Sequence changes in a nanobody against bacterial ribosomal protein uL23

The target is the bacterial large ribosomal subunit protein uL23, which lies near the exit of the tunnel through which new protein chains leave the ribosome. The binder is a nanobody, a single antibody domain of 121 residues that reaches its target through three loops, CDR1, CDR2 and CDR3. Residues of both chains are numbered sequentially along the sequences below.

Target sequence: MITKERLLKTILLPHFSEKATLALENNNTYVFKVSLYATKPVVKAAIEHLFNVTVDGVRIVRLKPKQRLFKGIKGKKKAIKKAYVKLQAGQTIDLAGISA

Starting nanobody sequence: QVQLQESGGGLEQPGGSLRLSCATSGVGYHINTTGWYRQAPGKQRELVATFANNGKIEYADFVEGRFTISRDNAKNTVYLQMNGLRPEDTAVYYCHALALRLRRFELYDYWGQGTQVTVSS

The two are predicted to dock like this:
């Protein structure tokens, strides 16, 4: 069962990049940084609850941290998850105020 | 801060019509739902109608098809067309927005100042 508190903690930040911009322009798809424990159903429920939109699909990508060498010893940055969230046609999310 | 500016209230005869407007503004927020509530003297505030971001509309049962909520996205304005007014519709009508604060993904309730609607012969 997905609680309101869990939903609120699943979506961490919107993600802005050239790839994310193209996804929005071409496919009405918004990209978010999400909890490492996030799943497609949880992300869908969270976005629908928070933004009151209809989600047509969710694709989740886990990005491996780059390995770093420091004095010959490997170190890792933390892994991140990105969710590509496609909205029903005609629906939008206004994220412009965050980038300011 | 989300700011709500209502207009359109006034005095009307039974059977008459009024159109309420609610303009919303604010930076860093996403509007989840906008709607109208009303409060008559000595009564609890009650829902009249809502317009969700996804286009879903809900009305309170007492509306009985007399009121219509609509949204103009270009103007960030929600309207309540009130037809067939009755004396029991007399109340202060409040615009309400449920808005998501984008920096923290938190939902907040925002209320307008209210506009008086009075229906009497």
């Amino acid at each position: 069962m997905i609680t309101k508190e869990r939903l609120l903690k699943t979506i961490l930040l919107p993600h802005f990049s050239e790839k994310a911009t193209l996804a929005l322009e071409n496919n009405n798809t918004y990209v978010f940084k999400v909890s490492l424990y996030a799943t497609k159903p949880v992300v869908k429920a969270a976005i629908e609850h928070l933004f009151n939109v209809t989600v047509d699909g969710v694709r989740i990508v886990r990005l491996k941290p780059k390995q770093r060498l420091f004095k010959g010893i490997k170190g890792k940055k933390k892994a991140i998850k990105k969710a590509y969230v496609k909205l029903q046609a005609g629906q939008t999310i206004d994220l412009a105020g965050i980038s300011a | 801060q989300v700011q709500l500016q209502e207009s359109g209230g006034g005095l009307e005869q039974p059977g008459g019509s009024l159109r309420l407007s609610c303009a919303t503004s604010g930076v860093g927020y996403h509007i989840n739902t906008t709607g109208w509530y009303r409060q008559a003297p000595g009564k609890q505030r009650e829902l009249v109608a809502t317009f969700a971001n996804n286009g879903k509309i809900e009305y309170a049962d007492f509306v009985e098809g007399r009121f219509t909520i609509s949204r103009d996205n270009a103007k960030n304005t929600v309207y309540l067309q009130m037809n067939g007014l009755r004396p029991e519709d007399t109340a202060v009508y409040y615009c309400h927005a449920l808005a998501l604060r984008l920096r923290r993904f938190e939902l907040y309730d925002y209320w307008g100042q209210g506009t008086q609607v009075t229906v009497s012969s």

The structures and the binding effects described here are all calculated; none has been measured. In the starting model, CDR1 and CDR2 sit over the polar stretch of the target around Asn52. Binder Asn32 hydrogen-bonds to the backbone of target His49 and Leu50 and to the Asn52 side chain, and its own backbone also bonds to Asn52. Binder His30 and Asn53 each hydrogen-bond to the backbone of target Phe51, while binder Thr33 and Asn54 both bond to Asn52. CDR3 covers the greasier part of the site: binder Leu100, Leu102 and Phe105 lie against target Phe51, with Phe105 also reaching Ile11, Leu12, Leu13, Pro14 and Phe32. Each mutant below is compared with the best design so far, called the template, which at first is this starting nanobody.

The first mutant combines A52T in CDR2 with F105W in CDR3, and the pair is predicted to weaken binding. The template is unchanged. Ala52 has only slight contact with target Asn52, whereas Phe105 fills a broad hydrophobic patch from Ile11 to Phe51. The mutant's binding pose is not predicted reliably, so its new contacts are unknown. The larger Trp105 may fit this patch poorly, but the two changes are not separated.

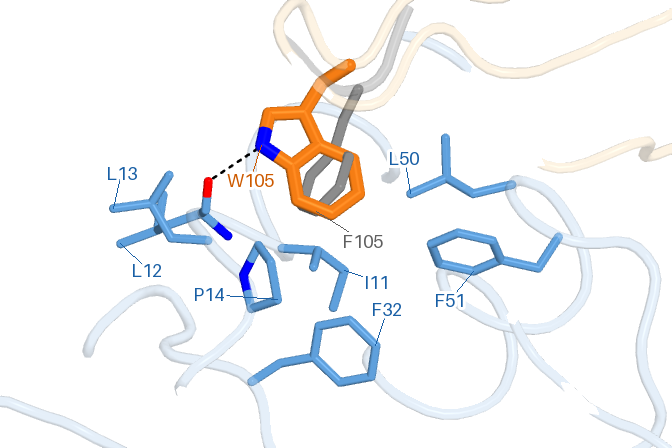
Close-up of F105W with target residues Ile11, Leu12, Leu13, Pro14, Phe32, Leu50 and Phe51; the old side chain is gray, the new one orange and the target blue. Dashes in these pictures mark polar contacts in a single prediction; the text counts only contacts that most of the models share.

T33A in CDR1 and Y108H in CDR3 are made together, and the pair is predicted to be tolerated, with binding about level with the template. It is not carried forward. Thr33 hydrogen-bonds to target Asn52, a bond the methyl side chain of alanine cannot make; Tyr108 has no lasting contact with the target. The Thr33 bond may therefore contribute little, although the modelled pose is uncertain and an offsetting effect of Y108H cannot be excluded.

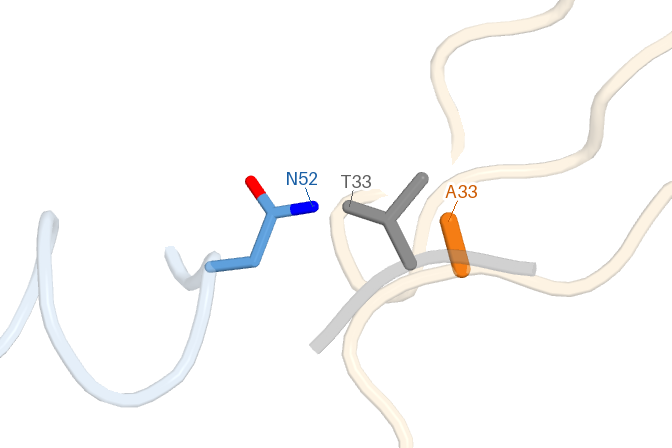
Close-up of T33A beside target residue Asn52.

F105M, made alone, returns to the hydrophobic patch under CDR3 and is predicted to strengthen binding greatly. It becomes the new template. Met105 keeps its packing on target Ile11 and Phe51 but loses the steady contacts of Phe105 with Leu12, Leu13, Pro14 and Phe32, and binder Asn54 no longer packs on Val53. The contact list is shorter, so it does not explain the gain. One possibility is that the flexible methionine suits this patch better than a rigid aromatic ring.

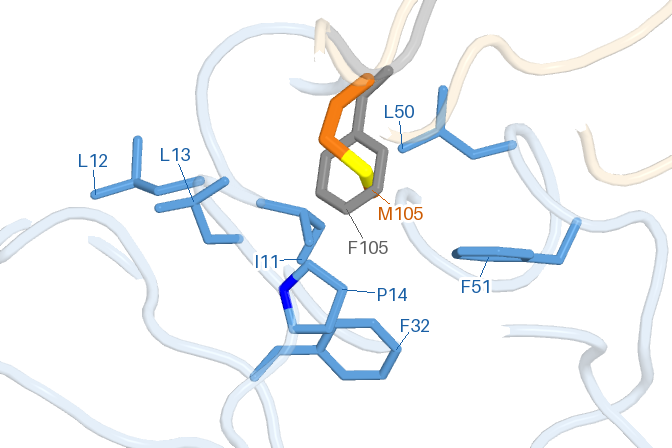
Close-up of F105M with target residues Ile11, Leu12, Leu13, Pro14, Phe32, Leu50 and Phe51.

G28Q in CDR1 and N54Y in CDR2 are predicted to be damaging together, and the template stays as it was. Gln28 gains a hydrogen bond to the backbone of target Gly97, where Gly28 has only slight contact. Tyr54 packs on Val53 and Gln91 and bonds to the backbone of Thr92, but the backbone pairing of Asn54 with target Asn52 is lost. That loss may outweigh the new contacts, though either change could be responsible.

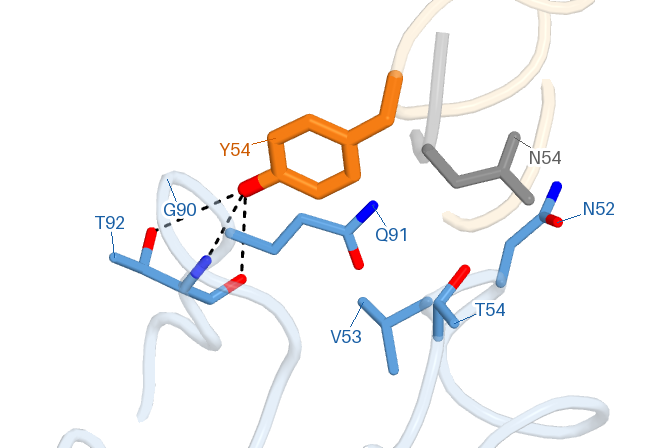
Close-up of N54Y with target residues Asn52, Val53, Thr54, Gly90, Gln91 and Thr92.

The next mutant carries N54Q in CDR2 and L107R in CDR3, and it is predicted to weaken binding severely. Neither change is kept. In the template, Asn54 pairs backbone to backbone with target Asn52, and Leu107 packs on His49 and Leu50. No dependable pose is available for the mutant. Arginine places a positive charge where a hydrophobic side chain had been, a likely source of harm, but the share due to N54Q is unknown.

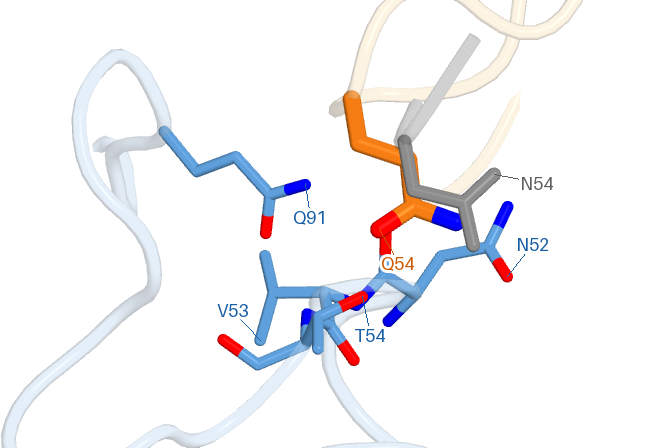
Close-up of N54Q with target residues Asn52, Val53, Thr54 and Gln91.

H30L in CDR1 is paired with L107I in CDR3, and the combination is predicted to be severely damaging. The template is retained. His30 hydrogen-bonds to the backbone of target Phe51 and packs on Phe51 and Ile93. Leucine can still pack, but its side chain cannot form a hydrogen bond, which probably costs binding here. Leu107, on His49 and Leu50, changes only in shape; its part in the result cannot be isolated, and the mutant's pose is unclear.

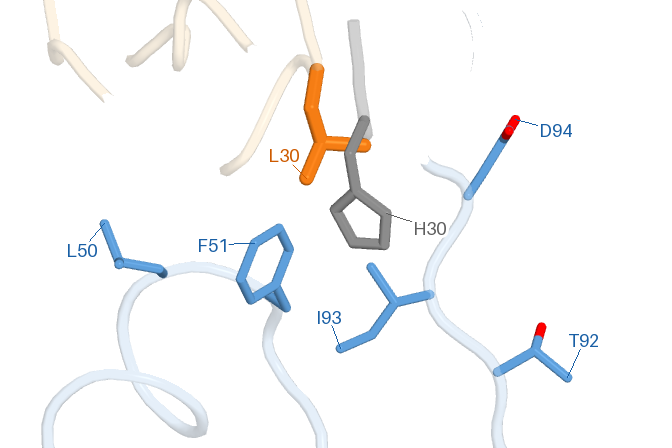
Close-up of H30L with target residues Leu50, Phe51, Thr92, Ile93 and Asp94.

R101N and L102M, neighbours in CDR3, are predicted to be advantageous as a pair, and both enter the template. Position 101 has no steady contact with the target before or after the change. Met102 still packs on target Phe51 and Ile98, although the contact of Leu102 with Leu95 is lost. Methionine preserves the hydrophobic character of the position, but the contacts do not account for the improvement or show which change brings it.

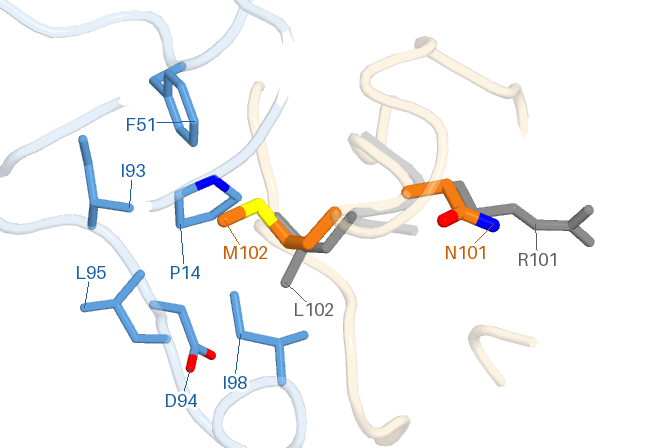
Close-up of L102M and R101N with target residues Pro14, Phe51, Ile93, Asp94, Leu95 and Ile98.

N53F in CDR2 and L100I in CDR3 together are predicted to weaken binding, so the template does not change. Asn53 hydrogen-bonds to the backbone of target Phe51 and packs on Asn52. Phe53 packs on Asn52 and Val53 but has no polar group with which to replace that bond, a plausible reason for the loss. Ile100 keeps the packing of Leu100 on Leu50 and Phe51, yet an effect of L100I is not ruled out.

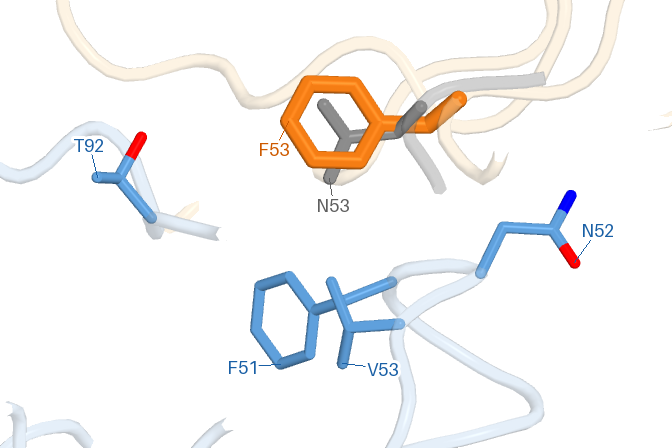
Close-up of N53F with target residues Phe51, Asn52, Val53 and Thr92.

N54L in CDR2 and L107M in CDR3 are predicted to be severely damaging in combination, and the template is kept. Leu54 retains a backbone hydrogen bond to target Asn52 and packs on Val53 instead of Asn52. Met107 holds Leu50 but loses His49. Elsewhere, binder Asn32 loses its side-chain bond to and packing on Asn52, and His30 loses Ile93. The wider loss of CDR1 contacts may explain the size of the effect, whichever change sets it off.

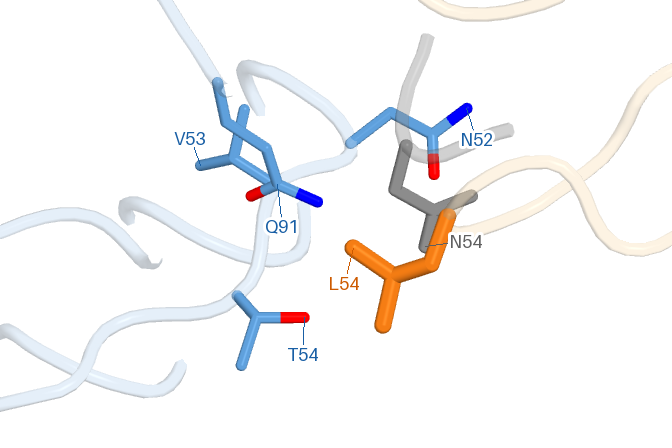
Close-up of N54L with target residues Asn52, Val53, Thr54 and Gln91.

L100W and M105W place two tryptophans in CDR3, and the pair is predicted to weaken binding severely. The template stands. Leu100 packs on target Leu50 and Phe51, and Met105 on Ile11 and Phe51. The modelled pose of the mutant is not trustworthy enough to give new contacts. Tryptophan is hydrophobic but much bulkier than either residue it replaces, so crowding is a reasonable suspicion; the burden cannot be divided between the two positions.

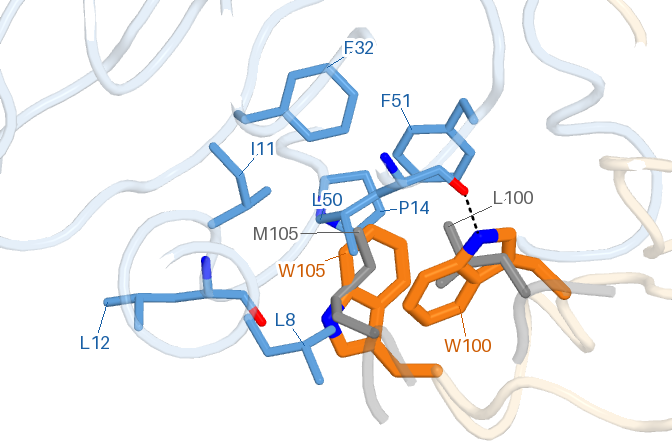
Close-up of M105W and L100W with target residues Leu8, Ile11, Leu12, Pro14, Phe32, Leu50 and Phe51.

G28P is a single change in CDR1, and it is predicted to be damaging; Gly28 remains in the template. There, Gly28 pairs backbone to backbone with target Ala96. Pro28 packs on the neighbouring Gly97 but loses that pairing. Proline lacks the backbone hydrogen of other residues and is more rigid than glycine, which probably makes it a poor substitute at a position that works through its backbone.

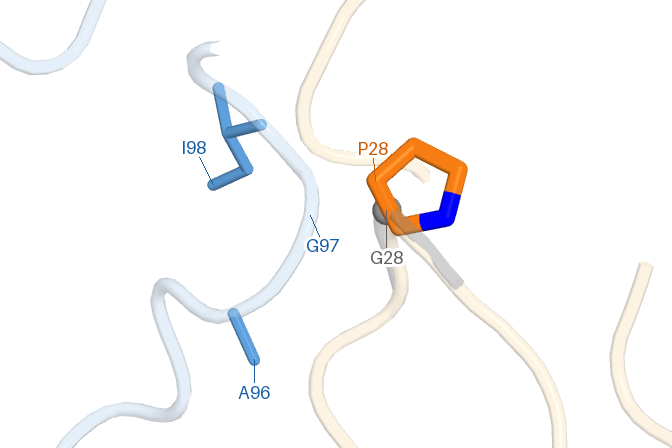
Close-up of G28P with target residues Ala96, Gly97 and Ile98.

N53H in CDR2 and L100V in CDR3 are made together and are predicted to strengthen binding. Both changes join the template. His53 still packs on target Asn52, and its hydrogen bond moves from the backbone of Phe51 to that of Thr92. Val100 keeps the packing on Leu50 and Phe51, while binder Met105 gains Pro14 and Phe32. Histidine, unlike phenylalanine, keeps a polar bond at position 53, which may help, but the benefit cannot be assigned to one change.

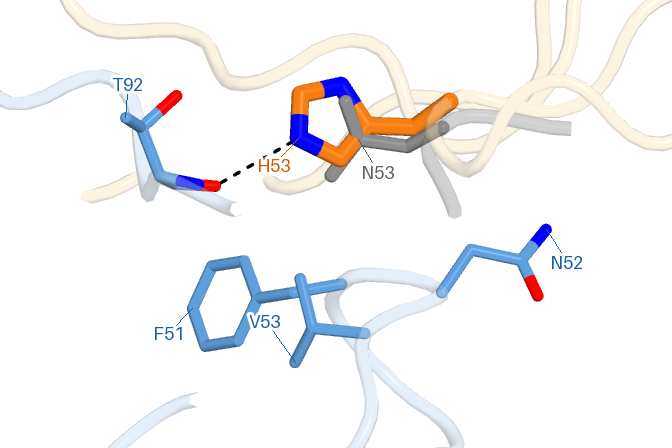
Close-up of N53H with target residues Phe51, Asn52, Val53 and Thr92.

N32Y and T33Y put two tyrosines side by side in CDR1, and this mutant is predicted to be severely damaging. The template is not altered. Asn32 bonds to the backbone of target His49 and Leu50 and to Asn52, and Thr33 also bonds to Asn52. The pose of the mutant is not resolved with confidence. Two large aromatic rings may not fit where two small polar side chains sat, though the separate effects are not known.

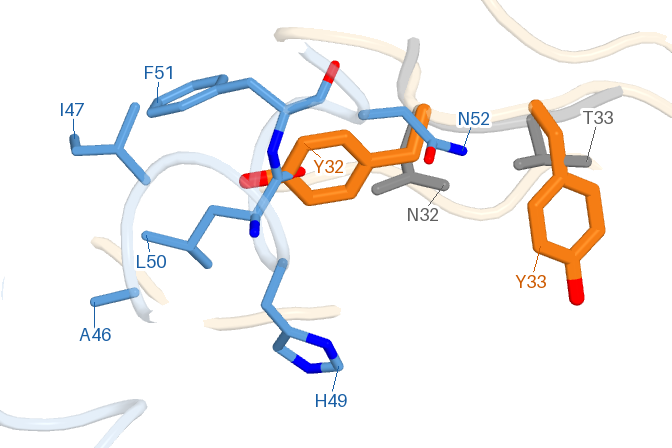
Close-up of N32Y and T33Y, laid onto the earlier design's pose, with target residues Ala46, Ile47, His49, Leu50, Phe51 and Asn52.

V27F and N32I, both in CDR1, are predicted to weaken binding severely as a pair, and neither is carried forward. Val27 packs on target Gly97, while Phe27 has only slight contact with Ala96 and Gly97. Ile32 packs on Leu50 and Asn52 but makes none of the hydrogen bonds of Asn32. The bond of Thr33 to Asn52 and the packing of Leu107 on His49 are lost as well. Loss of polarity at position 32 is the likelier cause, but V27F may contribute.

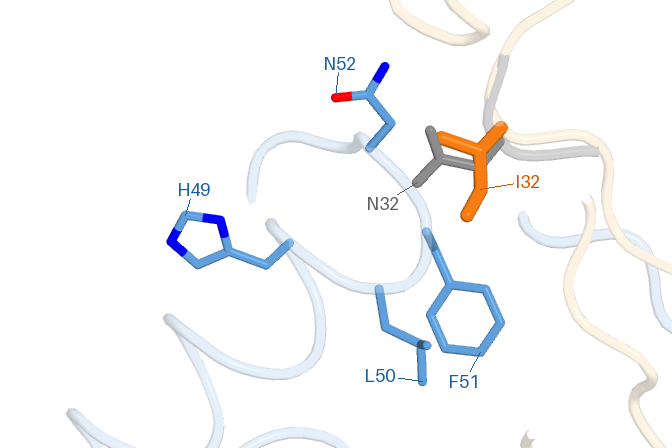
Close-up of N32I with target residues His49, Leu50, Phe51 and Asn52.

H30G and N32Q change two CDR1 residues that both bond to the target backbone, and together they are predicted to be severely damaging. The template persists. In it, His30 bonds to the backbone of Phe51 and Asp94 and packs on Phe51, Ile93 and Asp94. Glycine has no side chain to do any of this. Gln32 keeps the amide group of Asn32 but is longer, and may not fit. The new pose is uncertain, and the two effects remain mixed.

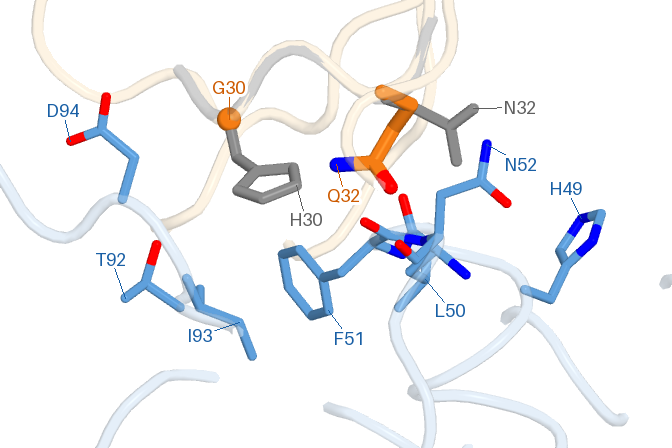
Close-up of N32Q and H30G, laid onto the earlier design's pose, with target residues His49, Leu50, Phe51, Asn52, Thr92, Ile93 and Asp94.

N32M tests position 32 alone, and it too is predicted to weaken binding severely. Asn32 stays in the template. The methionine side chain is hydrophobic and cannot reproduce the hydrogen bonds of asparagine to the backbone of target His49 and Leu50 or to Asn52. That loss is the probable reason for the result, although no reliable pose shows what Met32 does instead.

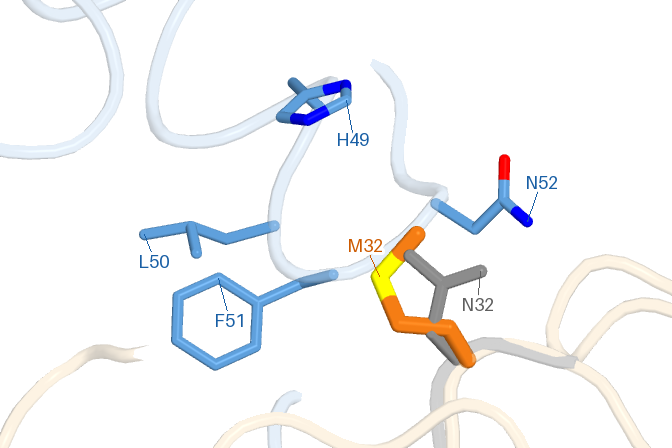
Close-up of N32M, laid onto the earlier design's pose, with target residues His49, Leu50, Phe51 and Asn52.

M102F, a single change in CDR3, is predicted to be damaging, and Met102 is retained. Phe102 packs on more of the target than Met102 does, adding Pro14 and Leu95 to Phe51 and Ile98. In exchange, binder Arg103 loses its hydrogen bond to the backbone of Gly97, and Met105 loses Pro14. The larger, rigid ring may gain its own contacts at the expense of its neighbours.

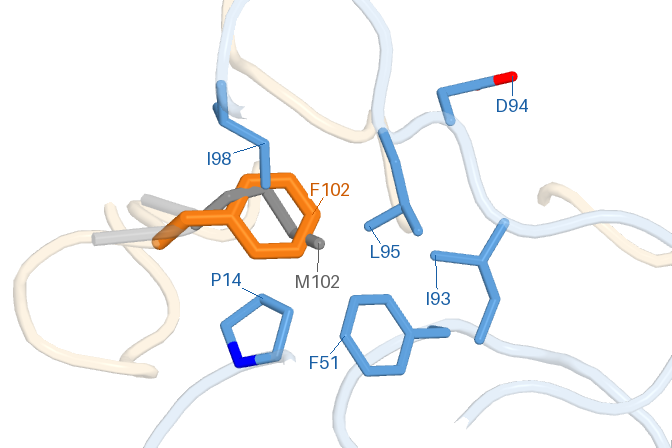
Close-up of M102F with target residues Pro14, Phe51, Ile93, Asp94, Leu95 and Ile98.

The best design overall is therefore the template that carries N53H, L100V, R101N, L102M and F105M. It is predicted to bind far more strongly than the starting nanobody, and its modelled interface is confident.

Final nanobody sequence: QVQLQESGGGLEQPGGSLRLSCATSGVGYHINTTGWYRQAPGKQRELVATFAHNGKIEYADFVEGRFTISRDNAKNTVYLQMNGLRPEDTAVYYCHALAVNMRRMELYDYWGQGTQVTVSS

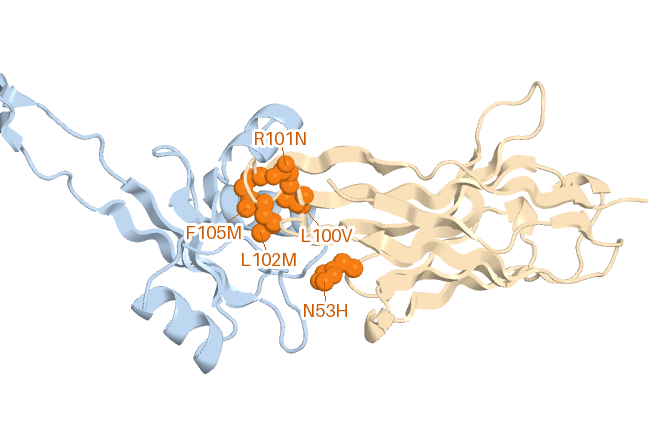
The whole final complex, with the target in pale blue, the binder in pale orange and the side chains that differ from the start as orange spheres.

Taken together, the predictions favor a binder that meets this target with two kinds of surface. Around target His49 to Asn52, and along the backbone from Thr92 to Gly97, they favor polar contacts. Binder Asn32 is the clearest case: every replacement tried is severely damaging, including methionine on its own. His30 appears to need a side chain that can both bond and pack, though leucine and glycine were each tried only alongside another change. Position 53 does better with histidine than with phenylalanine, again in combinations. Gly28 is best left alone, since proline is damaging by itself. Asn54 is also best kept, because tyrosine, glutamine and leucine all appear in weakened mutants, but none was isolated.

Against the hydrophobic surface formed by target Ile11, Pro14, Phe32, Leu50, Phe51 and Ile98, the predictions favor hydrophobic side chains of moderate size. Methionine at position 105 is the best-supported choice, and methionine at 102 is preferred to phenylalanine. Valine at 100 is compatible with improvement, and leucine at 107 is the safest choice, as arginine, isoleucine and methionine all occur in severely weakened pairs. What to avoid is bulky aromatic residues in CDR3, loss of hydrogen bonding at position 32, and the assumption that more contacts mean stronger binding: F105M is predicted to gain with fewer, and M102F to lose with more.